Substitutions in an antibody Fv against L-dopachrome isomerase

A tyrosine at the end of a short helix, just before the C-terminal glycine and phenylalanine, is the landmark of this site on L-dopachrome isomerase from Cucujiformia. Every structure here is modelled, and every effect on binding is a computed judgement of that interface rather than a measurement.

Target: MPYFCLETNVPDEKIPADLPAKLCEVMAESSAKPLDVCCASVTGGVKMSWGGNNEPAALATFVGLAAIGVIGVEENKKHTKAFTDYLTKSIGIRADRIYITFIDAKTSGLGSKGTTYHEIYGF

Starting Fv: VH: QVQLVQSGAEVKKPGSSVKVSCKASGGDDYDDYDSWVRQAPGQGLEYLGEVVEFLAFVNYNKKFKGRVTITADKSTSTAYMELSSLRSEDTAVYYCARRVYLMDGGTKSSNYWGQGTMVTVSS VL: DVVMTQSPLSLPVTLGQPASISCRSSQSLLDKDGYIGLNWFQQRPGQSPRRLIYKTSKRDSGVPDRFSGSGSGTDFTLKISRVEAEDVGVYYCMQRIFPVRTFGQGTKLEIK

In silico complex, binder last:
């Protein structure tokens, strides 16, 4: 974990099929986590308005854990630059038309394998 | 039942490194939480660190100032602890411990310990 | 780091009598989500440690019901209702709320 969810009005046919895999690579590097704990999803063709127009735009959510050094003031600046640079390059969205919301899920707020990470890890 | 078998006793010179292994058998491959604890002769228990595989996170006791490296190899079910720049005060029995969660309808938490590895640091 | 302080450090007990070990933390062990991460361990002579109690009061598998744990905040207690010969050893508390896990100094339980 972390994981990244992207919504964009860029049409699906203009989104590379490997964009989710590439976003995992970006995430792994910016968070210093192995690729195999990263997850990404992409939804294209979303009806989206930003500033009263339909130019390319994106709304994204980055979910991680502050407790393991993935979420924080400086960490989120690093993530924002890495994802913005890649999305601009790969699907042509201007940097000023991308919002990324960062969420510290906390171990008590993250469920996997039939339980919470707080039950498993204890903080 | 999980059994943890550690590598054999070692005698080391000051300034060298030691790498202790901890092989698990009879357990589930899920939820590998390998903790390392040491005990100097006649003294109490001291925490070195733990690895949390799901979070790809290693939690170290900062008292050791980066001299401890904890790793795991899932393919062999073996965890490792390496202590560098050895000093005479590092003479101790080193224990691995594992917490195991059963995910098949169970909420059980079990705590298993290796037999200990004596590391003696002498000139 | 959170300092864990046990008392007494040496506990001679008559066989069949109760025993009580105190553990105090330098900071509250109640996390922001209401969890309390205090564990108790037993180390019999010549053996590896084993966990007796986790989450302050929950007994580990195979631990006899004569062992009980209680406490809150900064003050915790391990009780043995009737000490048996097999209970000889050193008992440690440990906090698991803060990232650097810390142990108490240990309490050596002996039969008089």
């Amino acid at each position: 974990m972390p994981y990244f969810c992207l919504e964009t009005n860029v049409p699906d046919e203009k989104i590379p099929a490997d964009l989710p895999a590439k976003l995992c690579e970006v995430m792994a590097e910016s968070s210093a986590k192995p690729l195999d704990v990263c997850c990404a999803s992409v939804t294209g063709g979303v009806k989206m308005s930003w500033g009263g127009n339909n130019e390319p735009a994106a709304l994204a959510t980055f979910v991680g854990l502050a407790a393991i050094g993935v979420i924080g003031v400086e960490e989120n600046k690093k993530h924002t630059k890495a994802f913005t640079d890649y999305l601009t390059k790969s699907i042509g969205i201007r940097a000023d038309r991308i919002y990324i919301t960062f969420i510290d899920a906390k171990t008590s707020g993250l469920g996997s394998k039939g339980t919470t990470y707080h039950e498993i890890y204890g903080f | 039942q999980v059994q943890l078998v550690q590598s054999g006793a070692e005698v080391k010179k000051p300034g060298s490194s030691v790498k202790v292994s901890c092989k698990a058998s009879g357990g589930d491959d899920y939820d590998d939480y390998d903790s390392w604890v040491r005990q100097a002769p006649g003294q109490g228990l001291e925490y070195l660190g733990e690895v949390v595989e799901f979070l790809a996170f290693v939690n170290y006791n900062k008292k050791f100032k980066g001299r401890v490296t904890i790793t795991a190899d899932k393919s062999t079910s073996t965890a490792y602890m390496e202590l560098s720049s050895l000093r005479s005060e590092d003479t101790a029995v080193y224990y691995c411990a594992r917490r195991v969660y059963l995910m098949d309808g169970g909420t059980k938490s079990s705590n298993y310990w290796g037999q200990g590895t004596m590391v003696t640091v002498s000139s | 780091d959170v300092v864990m302080t046990q008392s007494p450090l040496s506990l001679p007990v008559t066989l069949g009598q109760p025993a009580s070990i105190s553990c105090r933390s330098s900071q509250s062990l109640l996390d922001k989500d209401g969890y309390i991460g205090l564990n108790w361990f037993q180390q019999r002579p010549g053996q590896s440690p084993r966990r007796l109690i986790y989450k302050t009061s929950k007994r580990d598998s195979g631990v006899p019901d004569r062992f009980s744990g209680s406490g809150s905040g900064t003050d915790f207690t391990l009780k043995i209702s009737r000490v048996e010969a097999e209970d000889v050893g050193v008992y440690y508390c440990m906090q698991r709320i803060f990232p650097v896990r810390t142990f108490g100094q240990g309490t050596k339980l002996e039969i008089k």

H: and L: mark the binder's heavy and light chains, each numbered sequentially. Residues without a prefix belong to the target.

1. H:Y33A/H:A56T/H:R99M alters all three heavy-chain CDRs of a starting design that has no reliable placement on the target. The mutant ranks about the same and is set aside. Its placement is also uncertain, leaving no contacts to interpret.

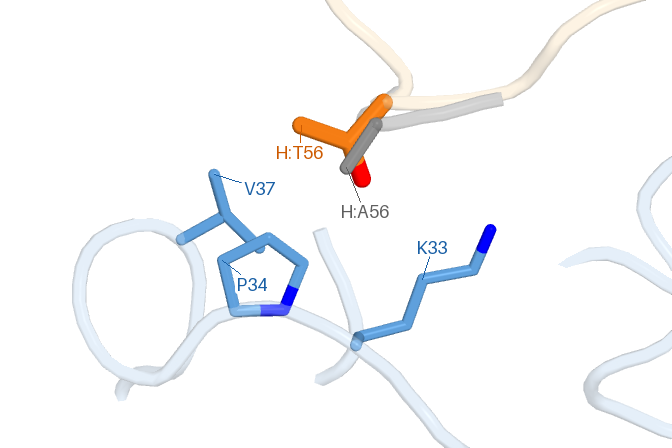
H:A56T near Lys33, Pro34 and Val37, with the old side chain gray, the new one orange and target residues blue. Here and below, any dashes link polar atoms that lie close in one sampled model; the text counts only contacts that most of the models share.

2. H:N59L swaps a CDR-H2 amide, with no dependable contacts, for a hydrophobic side chain. Predicted binding is essentially unchanged. The Fv still has no settled position, so the starting design stays.

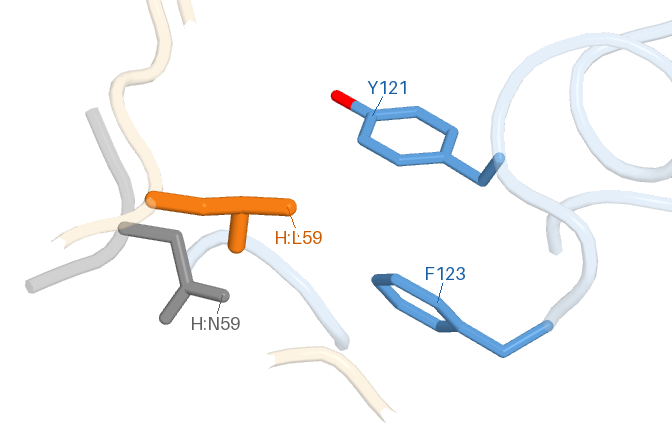
H:N59L with Tyr121 and Phe123.

3. H:F54E puts an acid in place of a CDR-H2 ring whose contacts are undefined. This is expected to help, and it becomes the best design so far. The Fv now has a defined pose, with H:Glu54 forming a salt bridge to Lys113 and a hydrogen bond to Tyr121. Charge pairing probably helps fix its orientation.

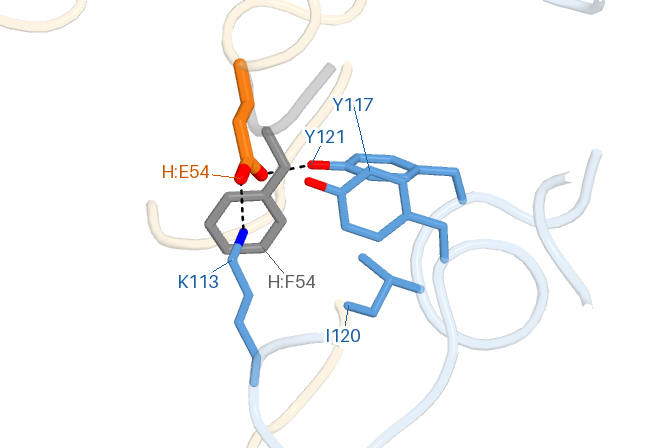
H:F54E with Lys113, Tyr117 and Tyr121.

4. H:A56M/L:R96Y changes an alanine that touches Pro34 and makes a backbone hydrogen bond with Lys33, plus a CDR-L3 arginine bonded to the backbone of Tyr121 and Gly122. The ranking hardly moves, and neither is kept. Methionine adds packing against Lys33, while tyrosine only rests on Gly122, so gains and losses may cancel.

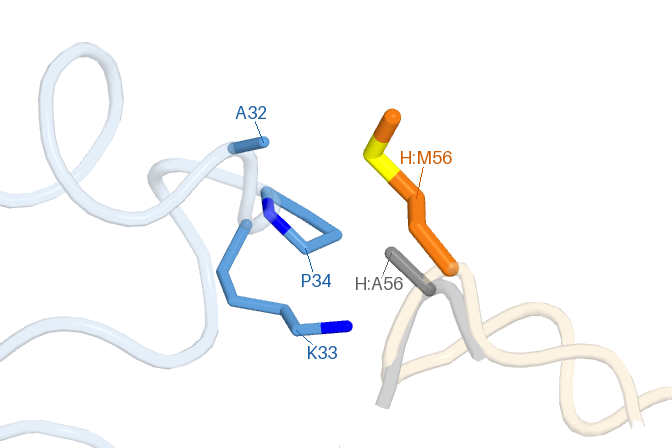
H:A56M with Ala32, Lys33 and Pro34.

5. H:L55F enlarges a CDR-H2 leucine lying against Ile68, Tyr117 and Tyr121. Predicted binding is stronger, and the substitution is carried forward. Phenylalanine retains those contacts and a backbone hydrogen bond with Lys33, and also reaches Met1 and Val37. The ring seems to fill this largely hydrophobic pocket more completely.

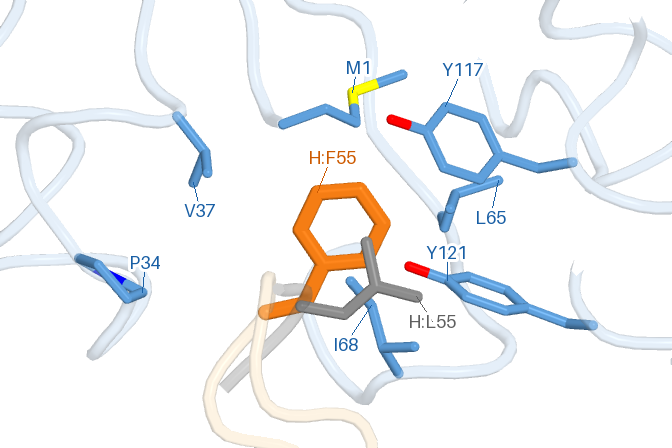
H:L55F with Met1, Val37, Ile68, Tyr117 and Tyr121.

6. H:Y33K/H:E54I/H:F57K replaces the rings touching Tyr121 and Ile68, along with the glutamate paired with Lys113. The mutant ranks far worse and is dropped. It can no longer be placed reliably. Losing the salt bridge and putting lysines beside hydrophobic surfaces are both plausible causes, but they cannot be separated here.

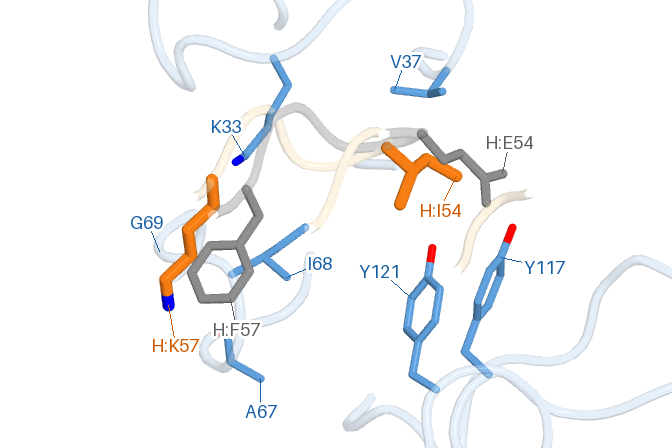
H:E54I/H:F57K laid onto the earlier design's pose, with Lys33, Ile68, Tyr117 and Tyr121.

7. L:R96F removes the arginine that hydrogen-bonds to the Tyr121 backbone. No real change in affinity is expected, and arginine stays. Phenylalanine lies against Tyr121 and Gly122, which may compensate for the lost bond.

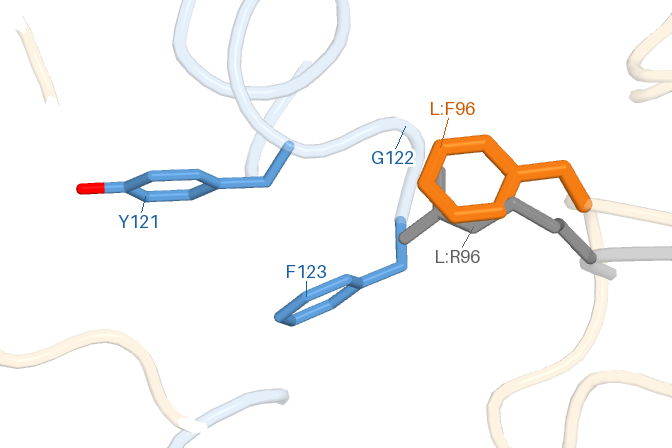
L:R96F with Tyr121, Gly122 and Phe123.

8. H:Y101N/H:M103W/L:D31N changes a CDR-H3 tyrosine covering Thr115, Glu119 and Ile120, a methionine against Lys113, and a CDR-L1 aspartate grazing His118. Predicted binding is much weaker, so all three are discarded. No dependable pose remains. Asparagine may be too small to replace the ring, or tryptophan too bulky, though neither is tested alone.

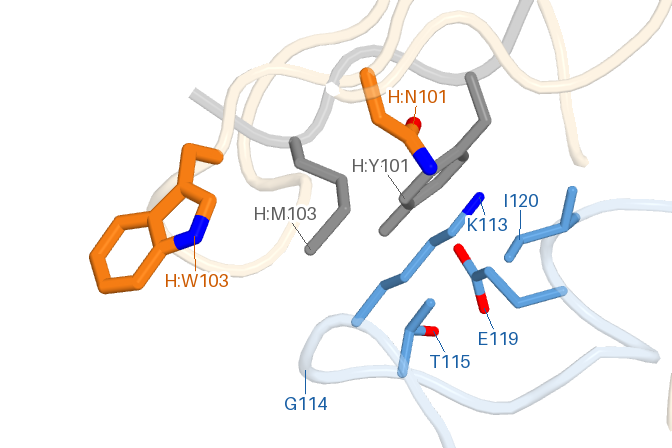
H:Y101N/H:M103W with Lys113, Thr115, Glu119 and Ile120.

9. H:F57H makes the CDR-H2 ring on Ile68 smaller and more polar. It is expected to hurt and is not adopted. Histidine still touches Ile68, while H:Phe55 trades Val37 for Leu65. In this setting, histidine seems to give up hydrophobic surface without earning a hydrogen bond.

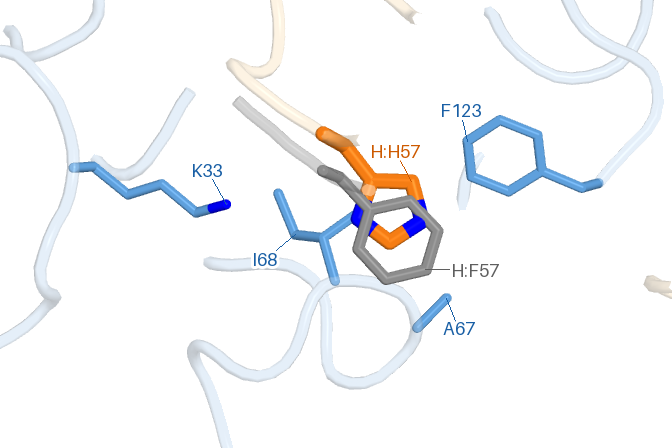
H:F57H with Lys33, Ala67 and Ile68.

10. L:D33Y/L:R96Y replaces a CDR-L1 aspartate hydrogen-bonded to Ser108 and the arginine bonded to the Tyr121 backbone. The pair ranks worse and is left behind. L:Tyr33 meets Lys106 and Ser108, and L:Tyr96 meets Gly122, but both bonds disappear. Since earlier mutants tolerate rings at L:96, suspicion falls on L:D33Y or the combined loss.

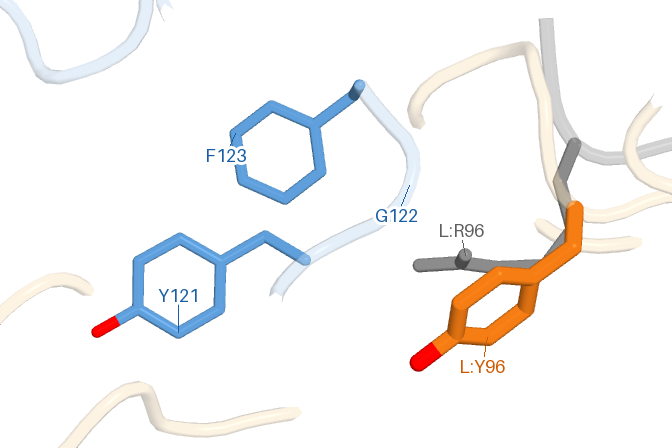
L:R96Y with Tyr121, Gly122 and Phe123.

11. H:A56M/H:F57H/L:F98E changes the alanine on Pro34, the phenylalanine on Ile68, and a CDR-L3 ring with no lasting target contact. Together they are expected to enhance affinity, and all are kept. Methionine stays on Pro34, glutamate finds no steady partner, and histidine now hydrogen-bonds to the backbone of Ala67 and Ile68. H:F57H alone ranks worse, so its companions may help position it or contribute in ways the contacts do not show.

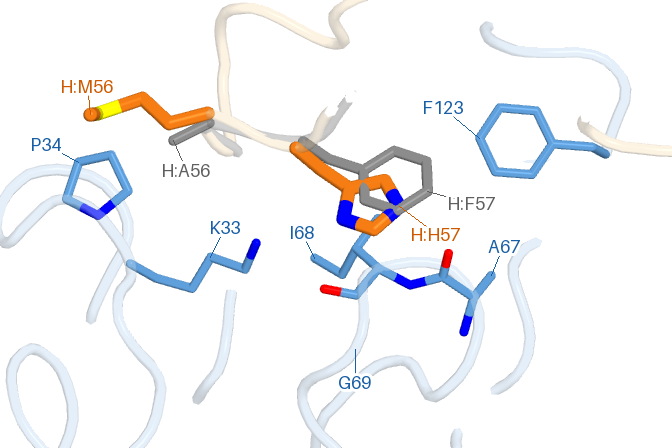
H:F57H/H:A56M with Pro34, Ala67 and Ile68.

12. H:V52I/L:I97N alters a CDR-H2 valine touching Tyr121 and Phe123, and a CDR-L3 isoleucine without a steady partner. This mutant ranks better and becomes the best design so far. H:Ile52 touches only Tyr121, and L:Asn97 brushes Gly122 and Phe123. Nearby, L:Arg96 and L:Arg101 gain bonds to the backbone of Ile120 and Tyr121 respectively, and L:Pro99 meets Phe123. A better seated CDR-L3 may outweigh the bonds lost from H:Glu54 to Tyr121 and from H:His57 to Ala67.

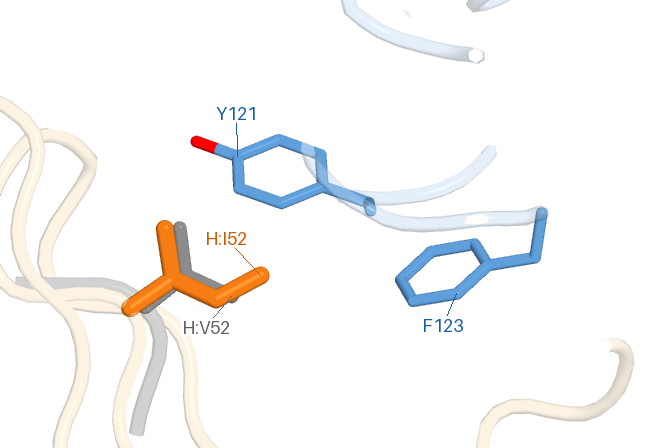
H:V52I with Tyr121 and Phe123.

13. H:I52M/L:R96W/L:R101Y replaces the isoleucine on Tyr121 and both of those backbone-binding arginines. Predicted binding weakens, and the mutant is rejected. Methionine reaches Tyr121 and Phe123, but the new rings only skim the target's tail, and L:Pro99 loses Phe123. Arginine is a good donor to backbone carbonyls, so removing both is a likely cost.

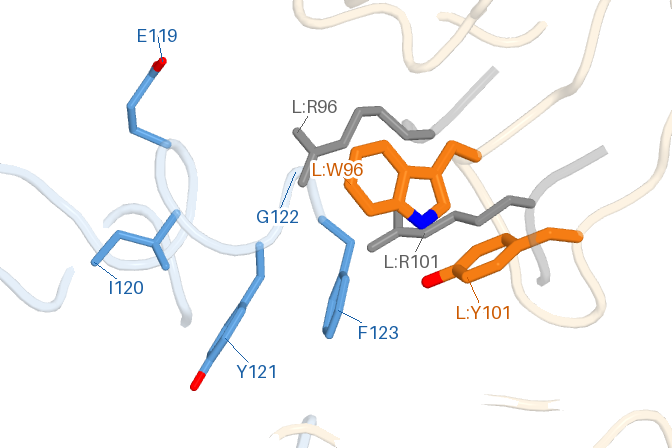
L:R96W/L:R101Y with Ile120, Tyr121, Gly122 and Phe123.

14. H:Y33V/H:G106E changes the CDR-H1 tyrosine on Tyr121 and a CDR-H3 glycine grazing Thr115 and Glu119. The ranking is about level, and neither is retained. Valine still touches Tyr121, while glutamate makes no stable contact, suggesting that H:33 does not need a large ring.

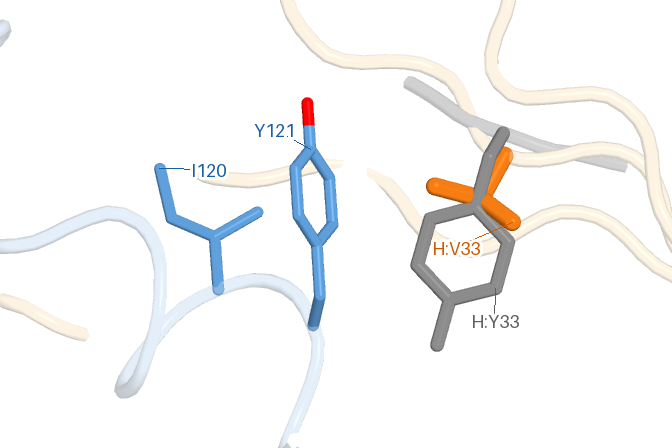
H:Y33V with Ile120 and Tyr121.

15. H:M56Y/L:N97T replaces the methionine on Pro34 and the asparagine brushing Gly122 and Phe123. The pair is expected to reduce affinity sharply and is dropped. Tyrosine contacts Pro34, Asp36 and Val37 and makes hydrogen bonds with Lys33 and Asp36, while threonine has no steady contact. Elsewhere, H:Phe55 shifts from Val37 to Leu65, L:Asp31 loses its bond to His118, and L:Tyr35 leaves Gly122. Those losses may matter, but the contacts do not clearly explain so large a fall.

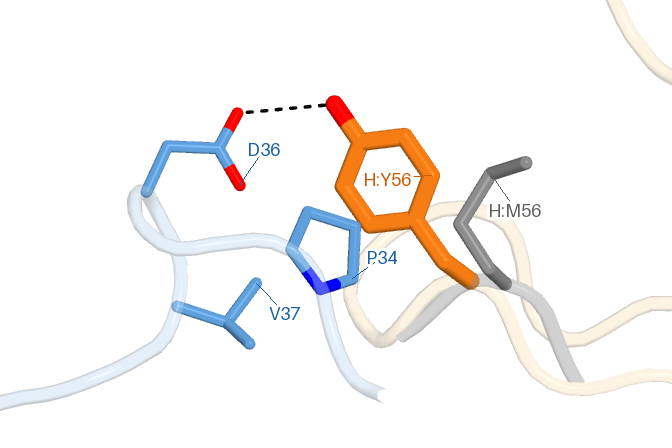
H:M56Y with Pro34, Asp36 and Val37.

16. H:Y33T/L:Y35W changes the tyrosine on Tyr121 and a CDR-L1 tyrosine against His118 and Gly122. Predicted binding is stronger, and both are carried forward. Threonine only grazes Tyr121, whereas tryptophan preserves its predecessor's packing and adds a hydrogen bond to Glu119. H:His57 regains its bond to Ala67, and L:Asp33 loses its bond to Ser108. The indole NH offers a plausible explanation, although neither substitution is isolated.

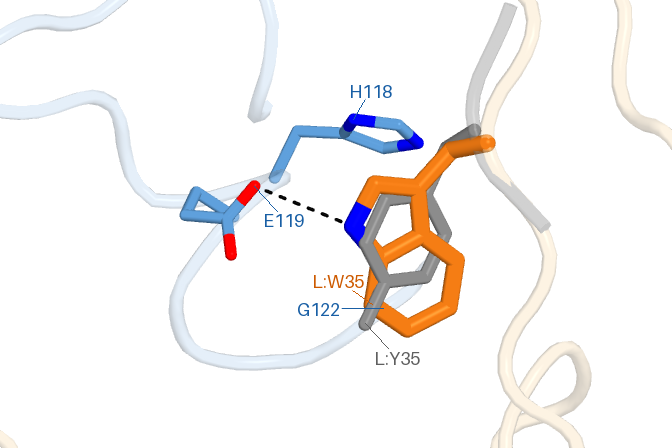
L:Y35W with His118, Glu119 and Gly122.

17. L:D33E lengthens the aspartate that now rests on His118. It ranks worse, so aspartate stays. Glutamate keeps His118 and bonds to Ser108, and H:Glu54 regains its bond to Tyr121. However, H:Tyr30 loses Lys113 and L:Arg96 loses the Ile120 backbone, so the longer side chain may nudge the wider interface out of register.

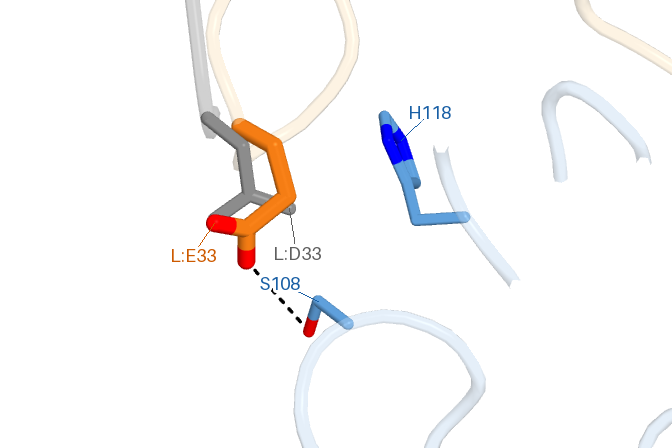
L:D33E with Ser108 and His118.

The best design overall is mutant 16, which ranks far better than the start and has a confidently predicted interface. It carries H:Y33T/H:V52I/H:F54E/H:L55F/H:A56M/H:F57H and L:Y35W/L:I97N/L:F98E.

Final Fv: VH: QVQLVQSGAEVKKPGSSVKVSCKASGGDDYDDTDSWVRQAPGQGLEYLGEVIEEFMHVNYNKKFKGRVTITADKSTSTAYMELSSLRSEDTAVYYCARRVYLMDGGTKSSNYWGQGTMVTVSS VL: DVVMTQSPLSLPVTLGQPASISCRSSQSLLDKDGWIGLNWFQQRPGQSPRRLIYKTSKRDSGVPDRFSGSGSGTDFTLKISRVEAEDVGVYYCMQRNEPVRTFGQGTKLEIK

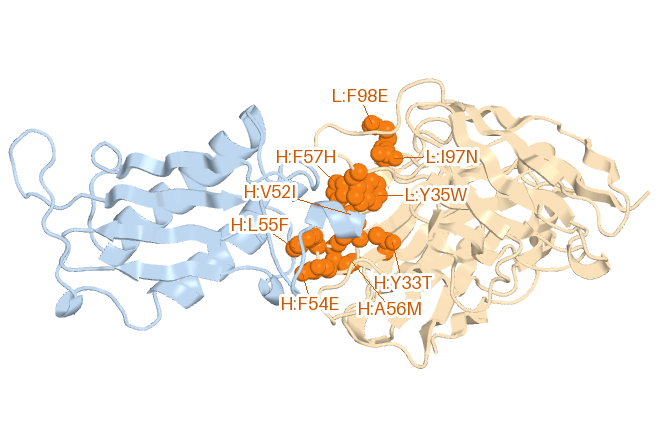
The final complex, with the target pale blue, the binder pale orange and side chains that differ from the start as orange spheres.

For this target, the predictions favor an acid at H:54 to pair with Lys113 and an aromatic ring at H:55 to fill the pocket lined by Met1, Val37, Ile68, Tyr117 and Tyr121. Single substitutions support both. Evidence from combinations favors tyrosine at H:101 across Thr115, Glu119 and Ile120, methionine at H:103 against Lys113, and tryptophan at L:35 beside His118 and Glu119. It also favors arginines at L:96 and L:101 for the backbone at the helix end, though L:96 tolerates a ring in earlier designs. Histidine at H:57 is favored only alongside other changes, where it reaches the backbone around Ile68.

The predictions argue against removing the H:54 acid while adding lysines nearby, replacing both CDR-L3 arginines with rings, enlarging L:Asp33, or combining tyrosine at H:56 with threonine at L:97. Extra local contacts can accompany weaker predicted binding, so judge each substitution by what happens across the whole interface.